# Side-chain changes in a nanobody designed against dTTP/UTP pyrophosphatase

Target, dTTP/UTP pyrophosphatase: MLILASNSPRRKKLLEDAGVRFKVVSKPTDETVKERLKPEDYVMHLSLKKANEVFVDYTEDVVVAADTIVVYNGEILGKPVDEDHAFKMLKMLKAERHEVYTGVTIMSKDKQKTFYSVSEVWMKEYSELQILEYIKTGEPLDKAGAYAIQGLGEQLVDHFSGDFFTIVGLPLKQLLTELKTFDY

Starting nanobody (VHH): EVQLVESGGGVVQPGRSLRLSCAASGFDIDFYTMHWVRQAPGKGLEWIGNINILGVSDYNPSLKSLVTISRDDSTNTLYLQMNSLRAEDTAIYYCARESFFDDSSSDIESLAYWGKGTLVTVSS

Predicted structure:
């Protein structure tokens, strides 16, 4: 059985849209990382940690976990703590380029694969009114970088380079390719 | 901005075939599940089918032998091929993009972006 070790509605939706049969099982994860890691190592480390925390109870299944971050000027942007913080984040990203990294771990009793994918995103020259209207929707408050490209936040994005699904939160085509080597 | 423009409608005789097009702009159609939906005069919306992000199509069981959904990524265009048209196929035909919003209770509610529709009239 394939298990998605994530409560992310967007990751669940991507697998559903791809016609993949799975169930969702997730556990609270302490995302504290004491070491200073490069963005790629950070997302791979957390994806592995999330996969392990579920796998200990599902050792006969294949577990998939992921972690996604936004990186601007070398700094990891987390989720906004409130609407004012979301406003400041979106103002910072306005008309700028940032990176989105997603790390993925696939784990079974015989085999383990951890990888990452990175995409670049350029934001529009949006107005402060557009930022405020977007924040009113509530969509930005649980998203790294305070926006979602596959939702209402699409209107704030000018273009991107690389894999679209990495920006959404799950590099789906690479994941599906790697899953072919697992029995689930 | 996201736009969907349907074309290819018109008057067609029963028994004939017709291909509808949906030109998409502001996004790439292969990144979203795309749908065809129709509304006959005086009736509610009827789902025809979709094509998912892997290019796999799924259809309304009552229409599956009569329709084919495809897309051309190089022209960013969605297609609906309809065969053996009947008078009851007279309707406005819409293409729609599935967008993710947290928790949708129905497939129709997940369709946030719609075209204006194209009218197909099947008459002798």
């Amino acid at each position: 059985m394939l298990i998605l070790a994530s409560n992310s509605p967007r990751r669940k939706k991507l697998l559903e849209d791809a016609g993949v049969r799975f169930k969702v099982v997730s556990k609270p994860t302490d995302e504290t990382v004491k070491e200073r890691l490069k963005p790629e190592d950070y997302v791979m480390h957390l994806s592995l940690k999330k996969a392990n925390e579920v796998f200990v109870d599902y050792t006969e299944d294949v577990v998939v976990a992921a972690d996604t971050i936004v990186v601007y000027n070398g700094e990891i942007l987390g989720k906004p703590v409130d609407e004012d913080h979301a406003f400041k984040m979106l103002k910072m990203l306005k008309a700028e380029r940032h990176e989105v990294y997603t790390g993925v771990t696939i784990m079974s009793k015989d085999k383990q694969k951890t990888f990452y994918s990175v995409s670049e995103v350029w934001m529009k020259e949006y107005s402060e009114l557009q930022i405020l209207e977007y924040i009113k929707t509530g969509e930005p408050l649980d998203k790294a970088g305070a926006y979602a490209i596959q939702g209402l936040g699409e209107q704030l994005v000018d273009h991107f380079s690389g894999d679209f699904f990495t920006i959404v939160g799950l590099p789906l085509k690479q994941l599906l390719t790697e899953l072919k080597t697992f029995d689930y | 901005e996201v736009q969907l423009v349907e074309s290819g409608g018109g008057v067609v005789q029963p028994g004939r075939s017709l291909r509808l097009s949906c030109a998409a702009s502001g996004f790439d159609i292969d990144f979203y599940t795309m749908h065809w939906v129709r509304q006959a005069p005086g009736k509610g919306l009827e789902w025809i089918g979709n094509i998912n992000i892997l290019g796999v199509s799924d259809y309304n069981p009552s229409l599956k032998s009569l329709v084919t959904i495809s897309r051309d990524d190089s022209t960013n265009t969605l297609y609906l091929q309809m065969n053996s048209l009947r008078a009851e196929d007279t309707a406005i035909y819409y293409c729609a993009r599935e967008s993710f919003f947290d928790d949708s209770s129905s497939d129709i509610e997940s369709l946030a972006y719609w075209g204006k529709g194209t009218l197909v009239t099947v008459s002798s």

The site combines a charged helical stretch around target K13 and D17, a nonpolar surface including A18, F164, F165, L172 and L176, and a loop bearing Q150. At the start, the binder's CDR1 lies against the target phenylalanines and Q150, CDR2 covers D17 and nearby nonpolar residues, and CDR3 forms salt bridges with K13 and E154.

All structures and outcomes here come from computer prediction, not from experiment. Residues are numbered sequentially along each chain, without an antibody numbering scheme. Each candidate is built on and compared with the template, the best design so far.

## Candidate 1: F31I and F100E

Binder F31, in CDR1, rests against target F160, F164 and F165, while F100, in CDR3, lies on target P9, R10 and K13. With both replaced, the candidate underperforms badly in silico and cannot be placed reliably on the target. Glutamate might seem suited to these basic neighbours, but losing two aromatic contacts probably outweighs any attraction. Neither change can be blamed alone.

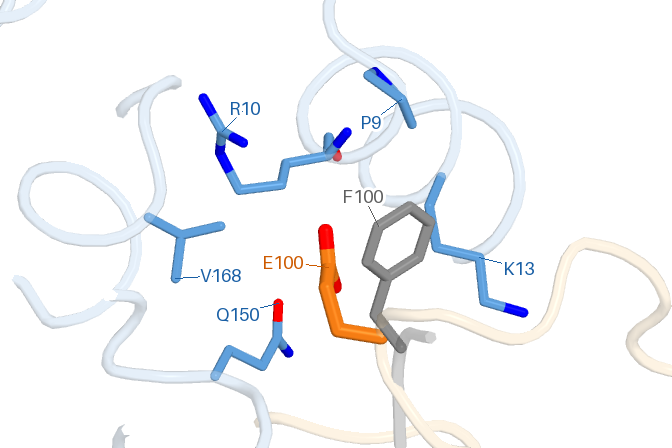
F100E beside target P9, R10 and K13, with the old side chain gray, the new one orange and target residues blue, as in all close-ups. Each close-up shows one of several predicted models, with close polar atoms joined by dashes; the text follows the consensus of the predictions, so the two can differ.

## Candidate 2: E98R

Binder E98, in CDR3, forms a salt bridge with target K13 but also sits near the acidic D17. Reversing its charge greatly reduces predicted binding. No dependable binding geometry emerges, so the explanation is tentative: attraction to K13 seems to matter more than repulsion from D17.

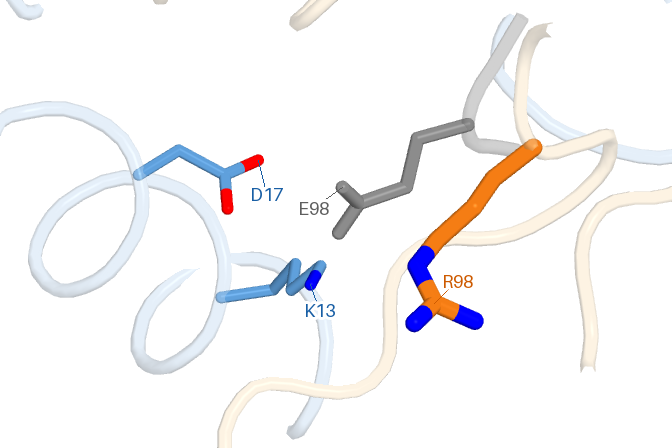
E98R laid onto the earlier design's pose, with target K13 and D17.

## Candidate 3: F27R and F31M

In CDR1, binder F27 only grazes target E154, whereas F31 meets the target's phenylalanine cluster. The modelled interaction gets weaker, and the binder's position becomes uncertain. Flexible methionine may fit the cluster less well than a flat ring, although the arginine could also be responsible.

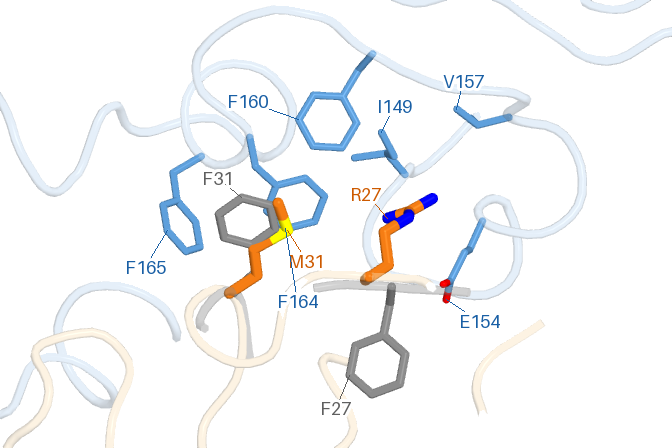
F31M and F27R with target E154, F160, F164 and F165.

## Candidate 4: F31H

Histidine replaces the binder ring that lies against target F160, F164 and F165. This candidate outperforms the starting design in silico and becomes the template. H31 gives up F160 but keeps F164 and F165, and its backbone forms a hydrogen bond with target Q150. A smaller, more polar ring plausibly suits this border between aromatic and polar surface.

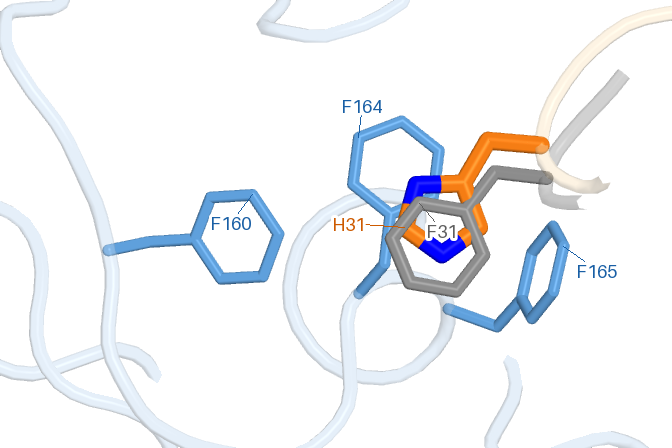
F31H with target F160, F164 and F165.

## Candidate 5: H31I and F100Q

Binder H31 contacts target Q150, F164 and F165, and F100 now touches target Q150 as well as P9, R10 and K13. Replacing both is expected to hurt considerably, and the complex has no trustworthy arrangement. As in candidate 1, isoleucine at 31 accompanies a flexible polar residue at 100, so their effects remain entangled.

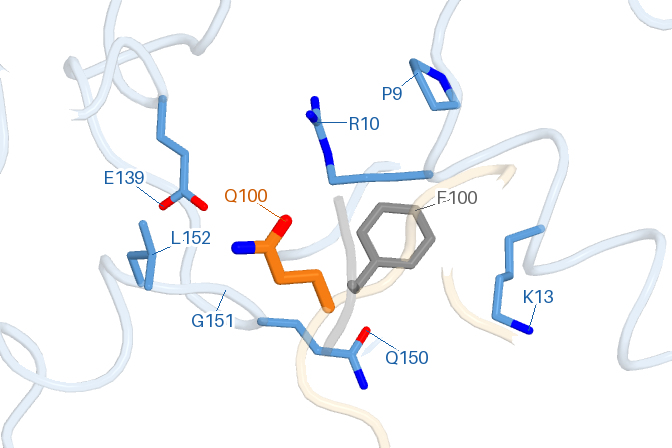
F100Q among target P9, R10, K13 and Q150.

## Candidate 6: E98R

The charge reversal recurs on the H31 template, where binder E98 still pairs with target K13. Predicted binding is reduced. This time the contacts can be read: R98 puts a positive charge close to K13, and the likely cost is the exchange of attraction for repulsion. Binder D102 also loses its unfavorable proximity to target D142, evidently without making up the difference.

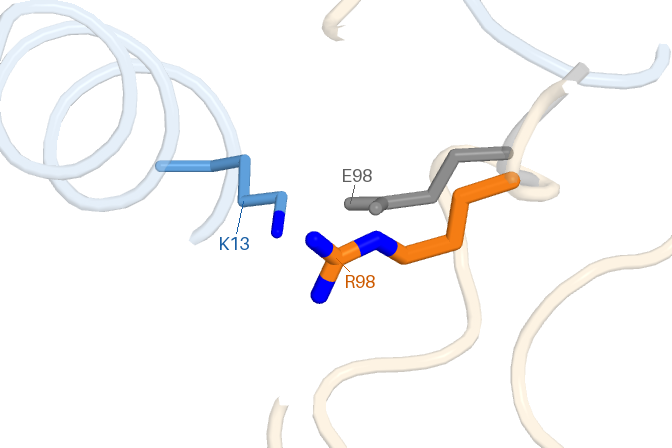
E98R next to target K13.

## Candidate 7: R97Y and F100Y

In CDR3, binder R97 forms a salt bridge with target E154, and F100 lies across target P9, R10, K13 and Q150. With tyrosine at both positions, the modelled interaction gets much weaker and no reliable pose is found. Lost charge pairing, a bulky ring at 97 or a poorly accommodated hydroxyl at 100 could each contribute.

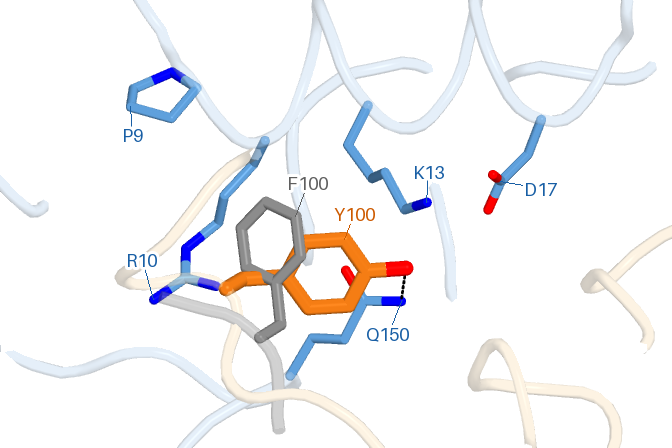
F100Y with target P9, R10, K13, D17 and Q150.

## Candidate 8: G26K and I53M

Binder G26, in CDR1, has only marginal contact with target E154, while I53, in CDR2, nestles against target D17, F165 and L172. The pair underperforms the template in silico.

K26 finds no lasting partner, and M53 keeps D17 and F165 but trades L172 for target L14. Binder H31 regains target F160, while N52 stops resting on D17. Branched isoleucine may fill this spot better than methionine, though the lysine's effect is not separated.

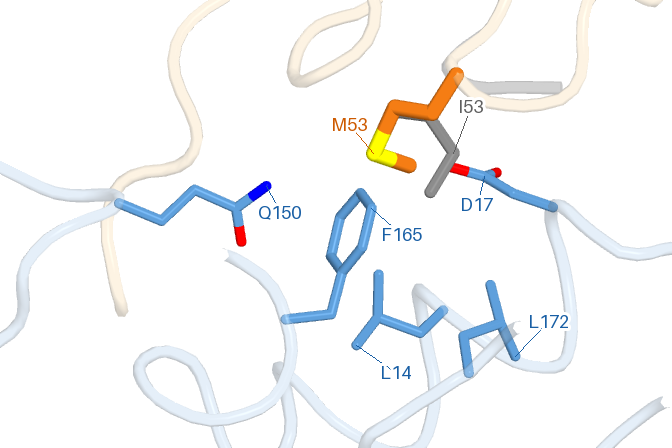
I53M with target L14, D17, F165 and L172.

## Candidate 9: T33V and F100P

Binder T33, in CDR1, just brushes target D17, and F100 covers target P9, R10, K13 and Q150. Predicted binding is improved, and both changes join F31H in the template.

V33 now sits against D17, while P100 contacts target Q150 and G151. Binder I53 gains contact with target A18 and a hydrogen bond between its backbone and that of D17, and binder D102 is no longer near target D142. Valine replaces a hydroxyl with a methyl at similar size, and proline restricts the loop. Together they may let CDR2 seat more closely, but neither earns the credit alone.

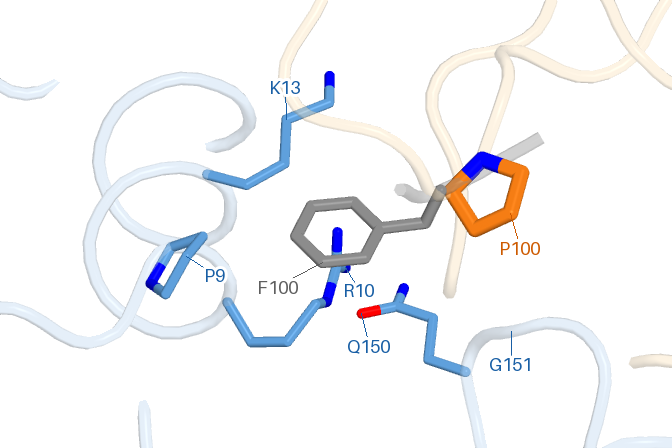
F100P with target P9, R10, K13, Q150 and G151.

## Candidate 10: F101D and D102G

In the new template's CDR3, F101 leans on target L152, and D102 pairs with target K12 while lying near the acidic E16. Predicted binding is essentially unchanged, so the template stays.

D101 forms a salt bridge with target R10, G102 skims target K13, and binder D30 gains a salt bridge with target K173. The new ion pairs may simply offset the lost contacts, since charges must give up favorable interactions with water to pair.

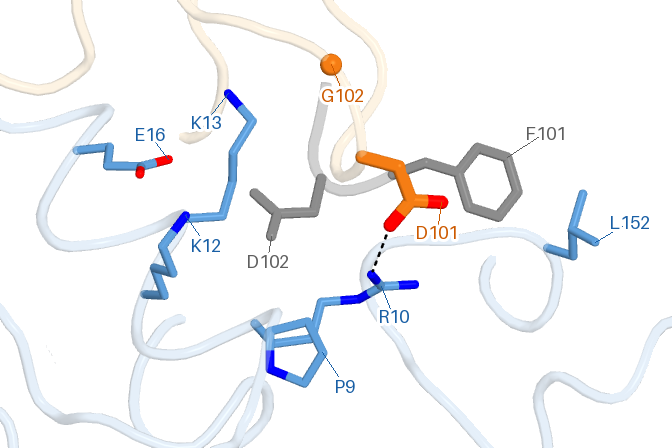
F101D and D102G with target R10, K12, K13, E16 and L152.

## Candidate 11: L54A and F101D

Binder L54, in CDR2, spans target A18 and L176, and F101 touches target L152. The modelled interaction gets far weaker. A54 reaches only A18, and D101 now lies near the like-charged target E139 instead of pairing with R10. Lost nonpolar contact with L176 is a plausible cause, but the aspartate's surroundings differ from those in candidate 10, so it may share the blame.

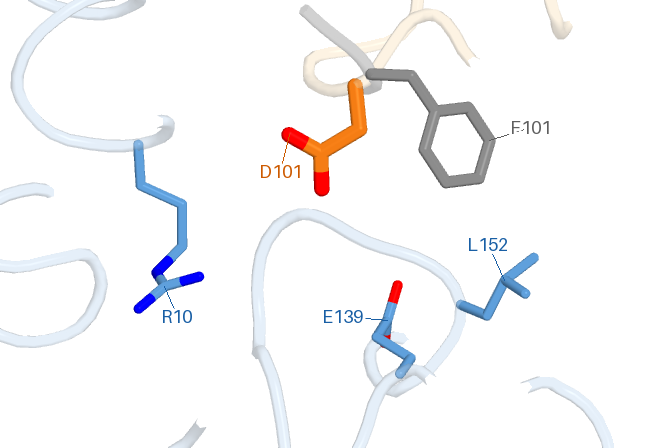
F101D with target R10, E139 and L152.

## Candidate 12: D102G and A112D

Binder D102 has both an attraction to target K12 and a like-charged neighbour in target E16, while A112, also in CDR3, has no consistent contact. These changes are expected to help, and both are carried forward.

Neither new residue engages the target steadily, and the salt bridge from binder R97 to target E154 disappears, so the contacts do not explain the gain. An effect on the shape of CDR3 is possible.

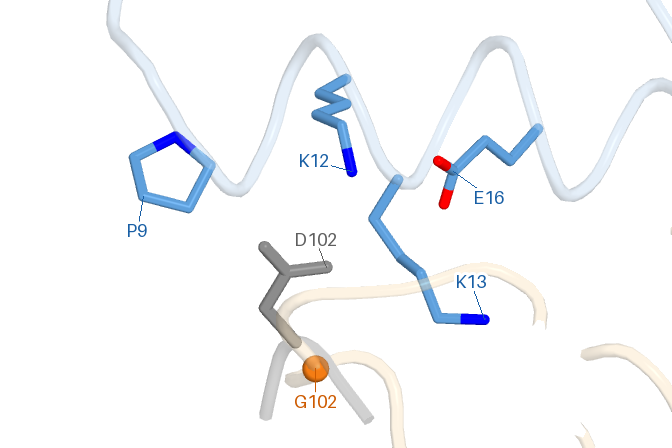
D102G with target P9, K12, K13 and E16.

## Candidate 13: L54D

Aspartate replaces the binder leucine that covers target A18 and L176. Predicted binding falls sharply, leaving no credible placement of the binder. A short, charged side chain probably both forfeits nonpolar contact and resists burial. Because this change stands alone, it points directly to the importance of position 54.

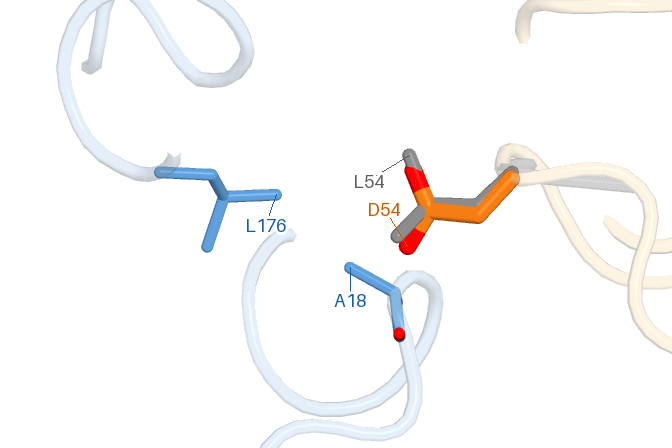
L54D laid onto the earlier design's pose, with target A18 and L176.

## Candidate 14: V33H

Binder V33 rests on target D17. With histidine there, the candidate underperforms by a wide margin in silico.

H33 keeps that contact and adds a hydrogen bond to D17, and binder H31 picks up target F160. However, binder I53 loses both its backbone hydrogen bond with D17 and its contact with A18. The larger ring seems to displace CDR2, gaining a local bond at the expense of the neighbouring fit.

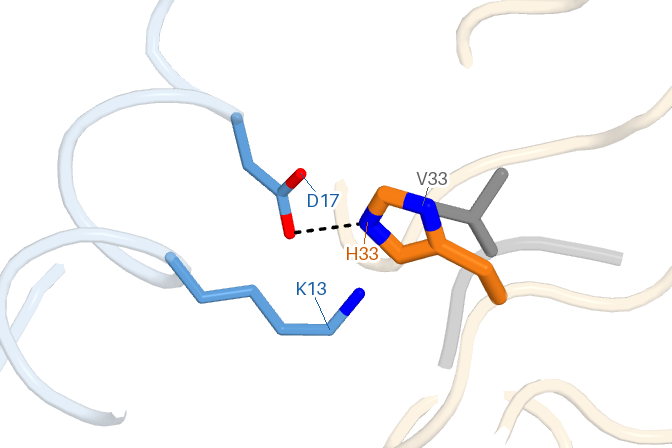
V33H with target K13 and D17.

## Candidate 15: V56A and P100F

Binder V56, in CDR2, makes no persistent contact, and P100 sits against target Q150. Shortening the first and returning the second to phenylalanine weakens the modelled interaction.

A56 remains unengaged, while F100 touches target R10, K13, L14 and Q150. Broader contact thus brings no advantage here. Proline's backbone constraint may be worth more, although V56A could have an indirect cost.

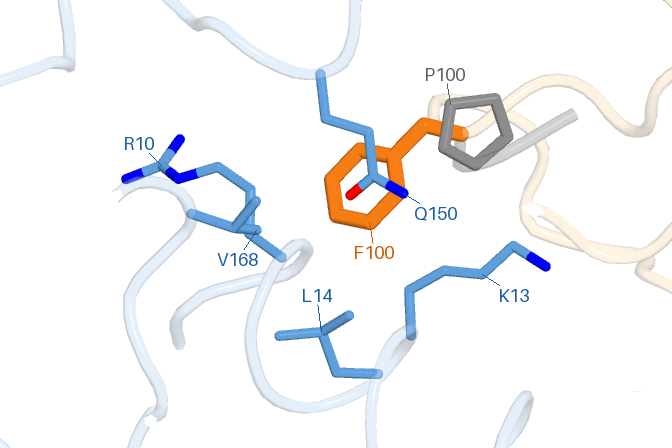
P100F with target R10, K13, L14 and Q150.

## Candidate 16: L54Y and E98L

Binder L54 lies on target A18 and L176, and E98 pairs with target K13 close to D17. This combination is expected to hurt greatly. Y54 keeps L176 but loses A18, and L98 makes only glancing contact with K13 and D17. Both a poorer fit at 54 and the missing salt bridge probably count, and removing the repulsion from D17 does not rescue the candidate.

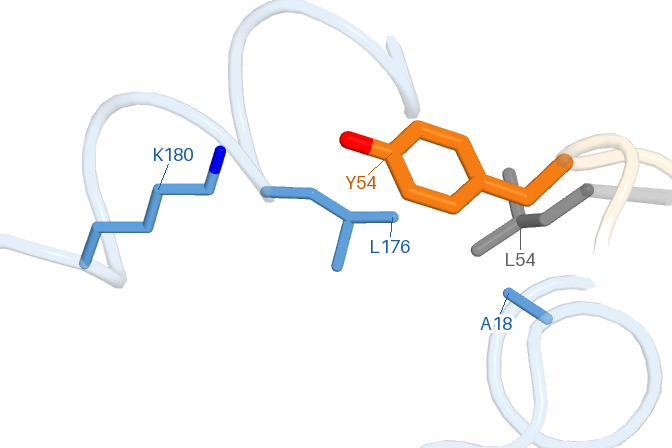
L54Y with target A18, L176 and K180.

## Candidate 17: Y32F and E98R

Binder Y32, in CDR1, contacts target Q150, and E98 has its salt bridge with target K13. Predicted binding is strongly reduced.

F32 still meets Q150. R98 forms a salt bridge with target D17 but remains close to the positive K13. Since E98R is unfavorable alone on both earlier templates, it is the likelier cause, though loss of the tyrosine hydroxyl may add to the damage.

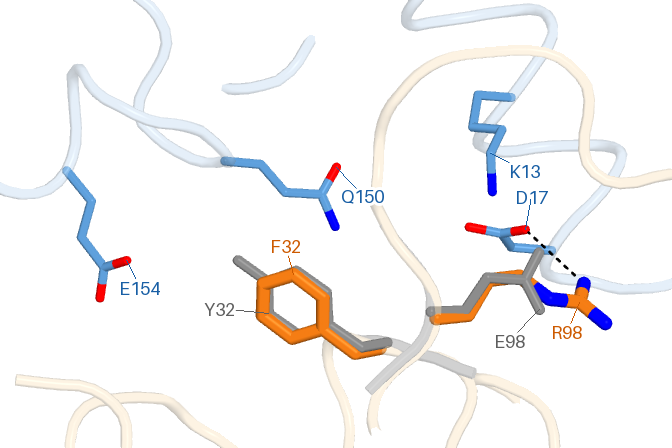
E98R and Y32F with target K13, D17, Q150 and E154.

## Candidate 18: S99Q

Binder S99, in CDR3, scarcely reaches target K13. The glutamine variant performs about as well as the template in silico and is not adopted. Q99 is similarly peripheral, and binder F101 loses the contact it has with target G151 in the template. The longer side chain apparently finds nothing useful to engage.

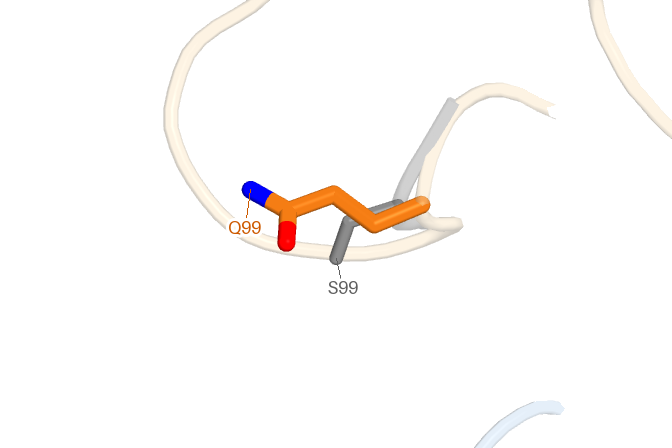
S99Q, with no target residue close enough to be drawn.

## The design with F31H, T33V, F100P, D102G and A112D

The best design overall is candidate 12: EVQLVESGGGVVQPGRSLRLSCAASGFDIDHYVMHWVRQAPGKGLEWIGNINILGVSDYNPSLKSLVTISRDDSTNTLYLQMNSLRAEDTAIYYCARESPFGDSSSDIESLDYWGKGTLVTVSS

It far outperforms the starting nanobody in silico, although its predicted interface is only moderately confident.

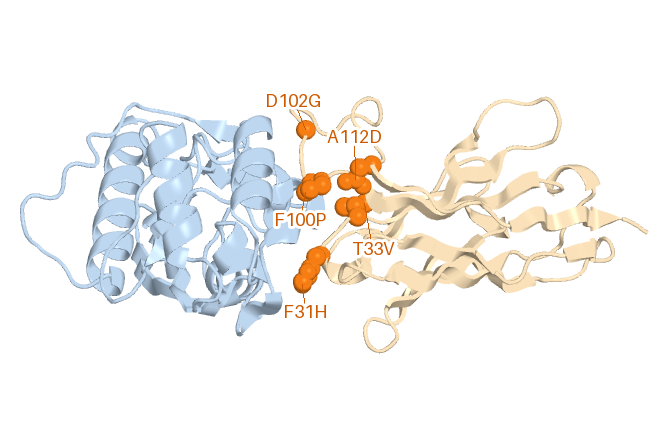
The final complex, with the target pale blue, the binder pale orange and side chains that differ from the start as orange spheres.

## What the target wants from a binder

The predictions favor branched nonpolar side chains in CDR2. Binder I53 contacts target D17, A18, F165 and L172 and forms a backbone hydrogen bond with D17, while L54 spans A18 and L176. Aspartate at 54 is strongly disfavored. Alanine or tyrosine there, and methionine at 53, also fare poorly, though only tested alongside other changes.

In CDR1, they favor histidine at 31, against target Q150, F164 and F165, with Y32 also resting on Q150. Position 33 appears to need a compact side chain such as valine beside target D17, because bulkier histidine disturbs the contacts of I53.

In CDR3, they favor glutamate at 98 opposite target K13, despite the nearby D17. Proline at 100 and phenylalanine at 101 lie on target Q150 and G151, although the evidence for proline comes from paired changes. G102 and D112 are favored as a pair for reasons the contacts leave open, and position 99 accepts serine or glutamine.

The main things to avoid are a positive charge at 98, a negative charge at 54 and extra bulk at 33. In these models, a new hydrogen bond or salt bridge does not by itself improve a design, and keeping CDR2 closely seated and E98 paired with K13 appears to matter more.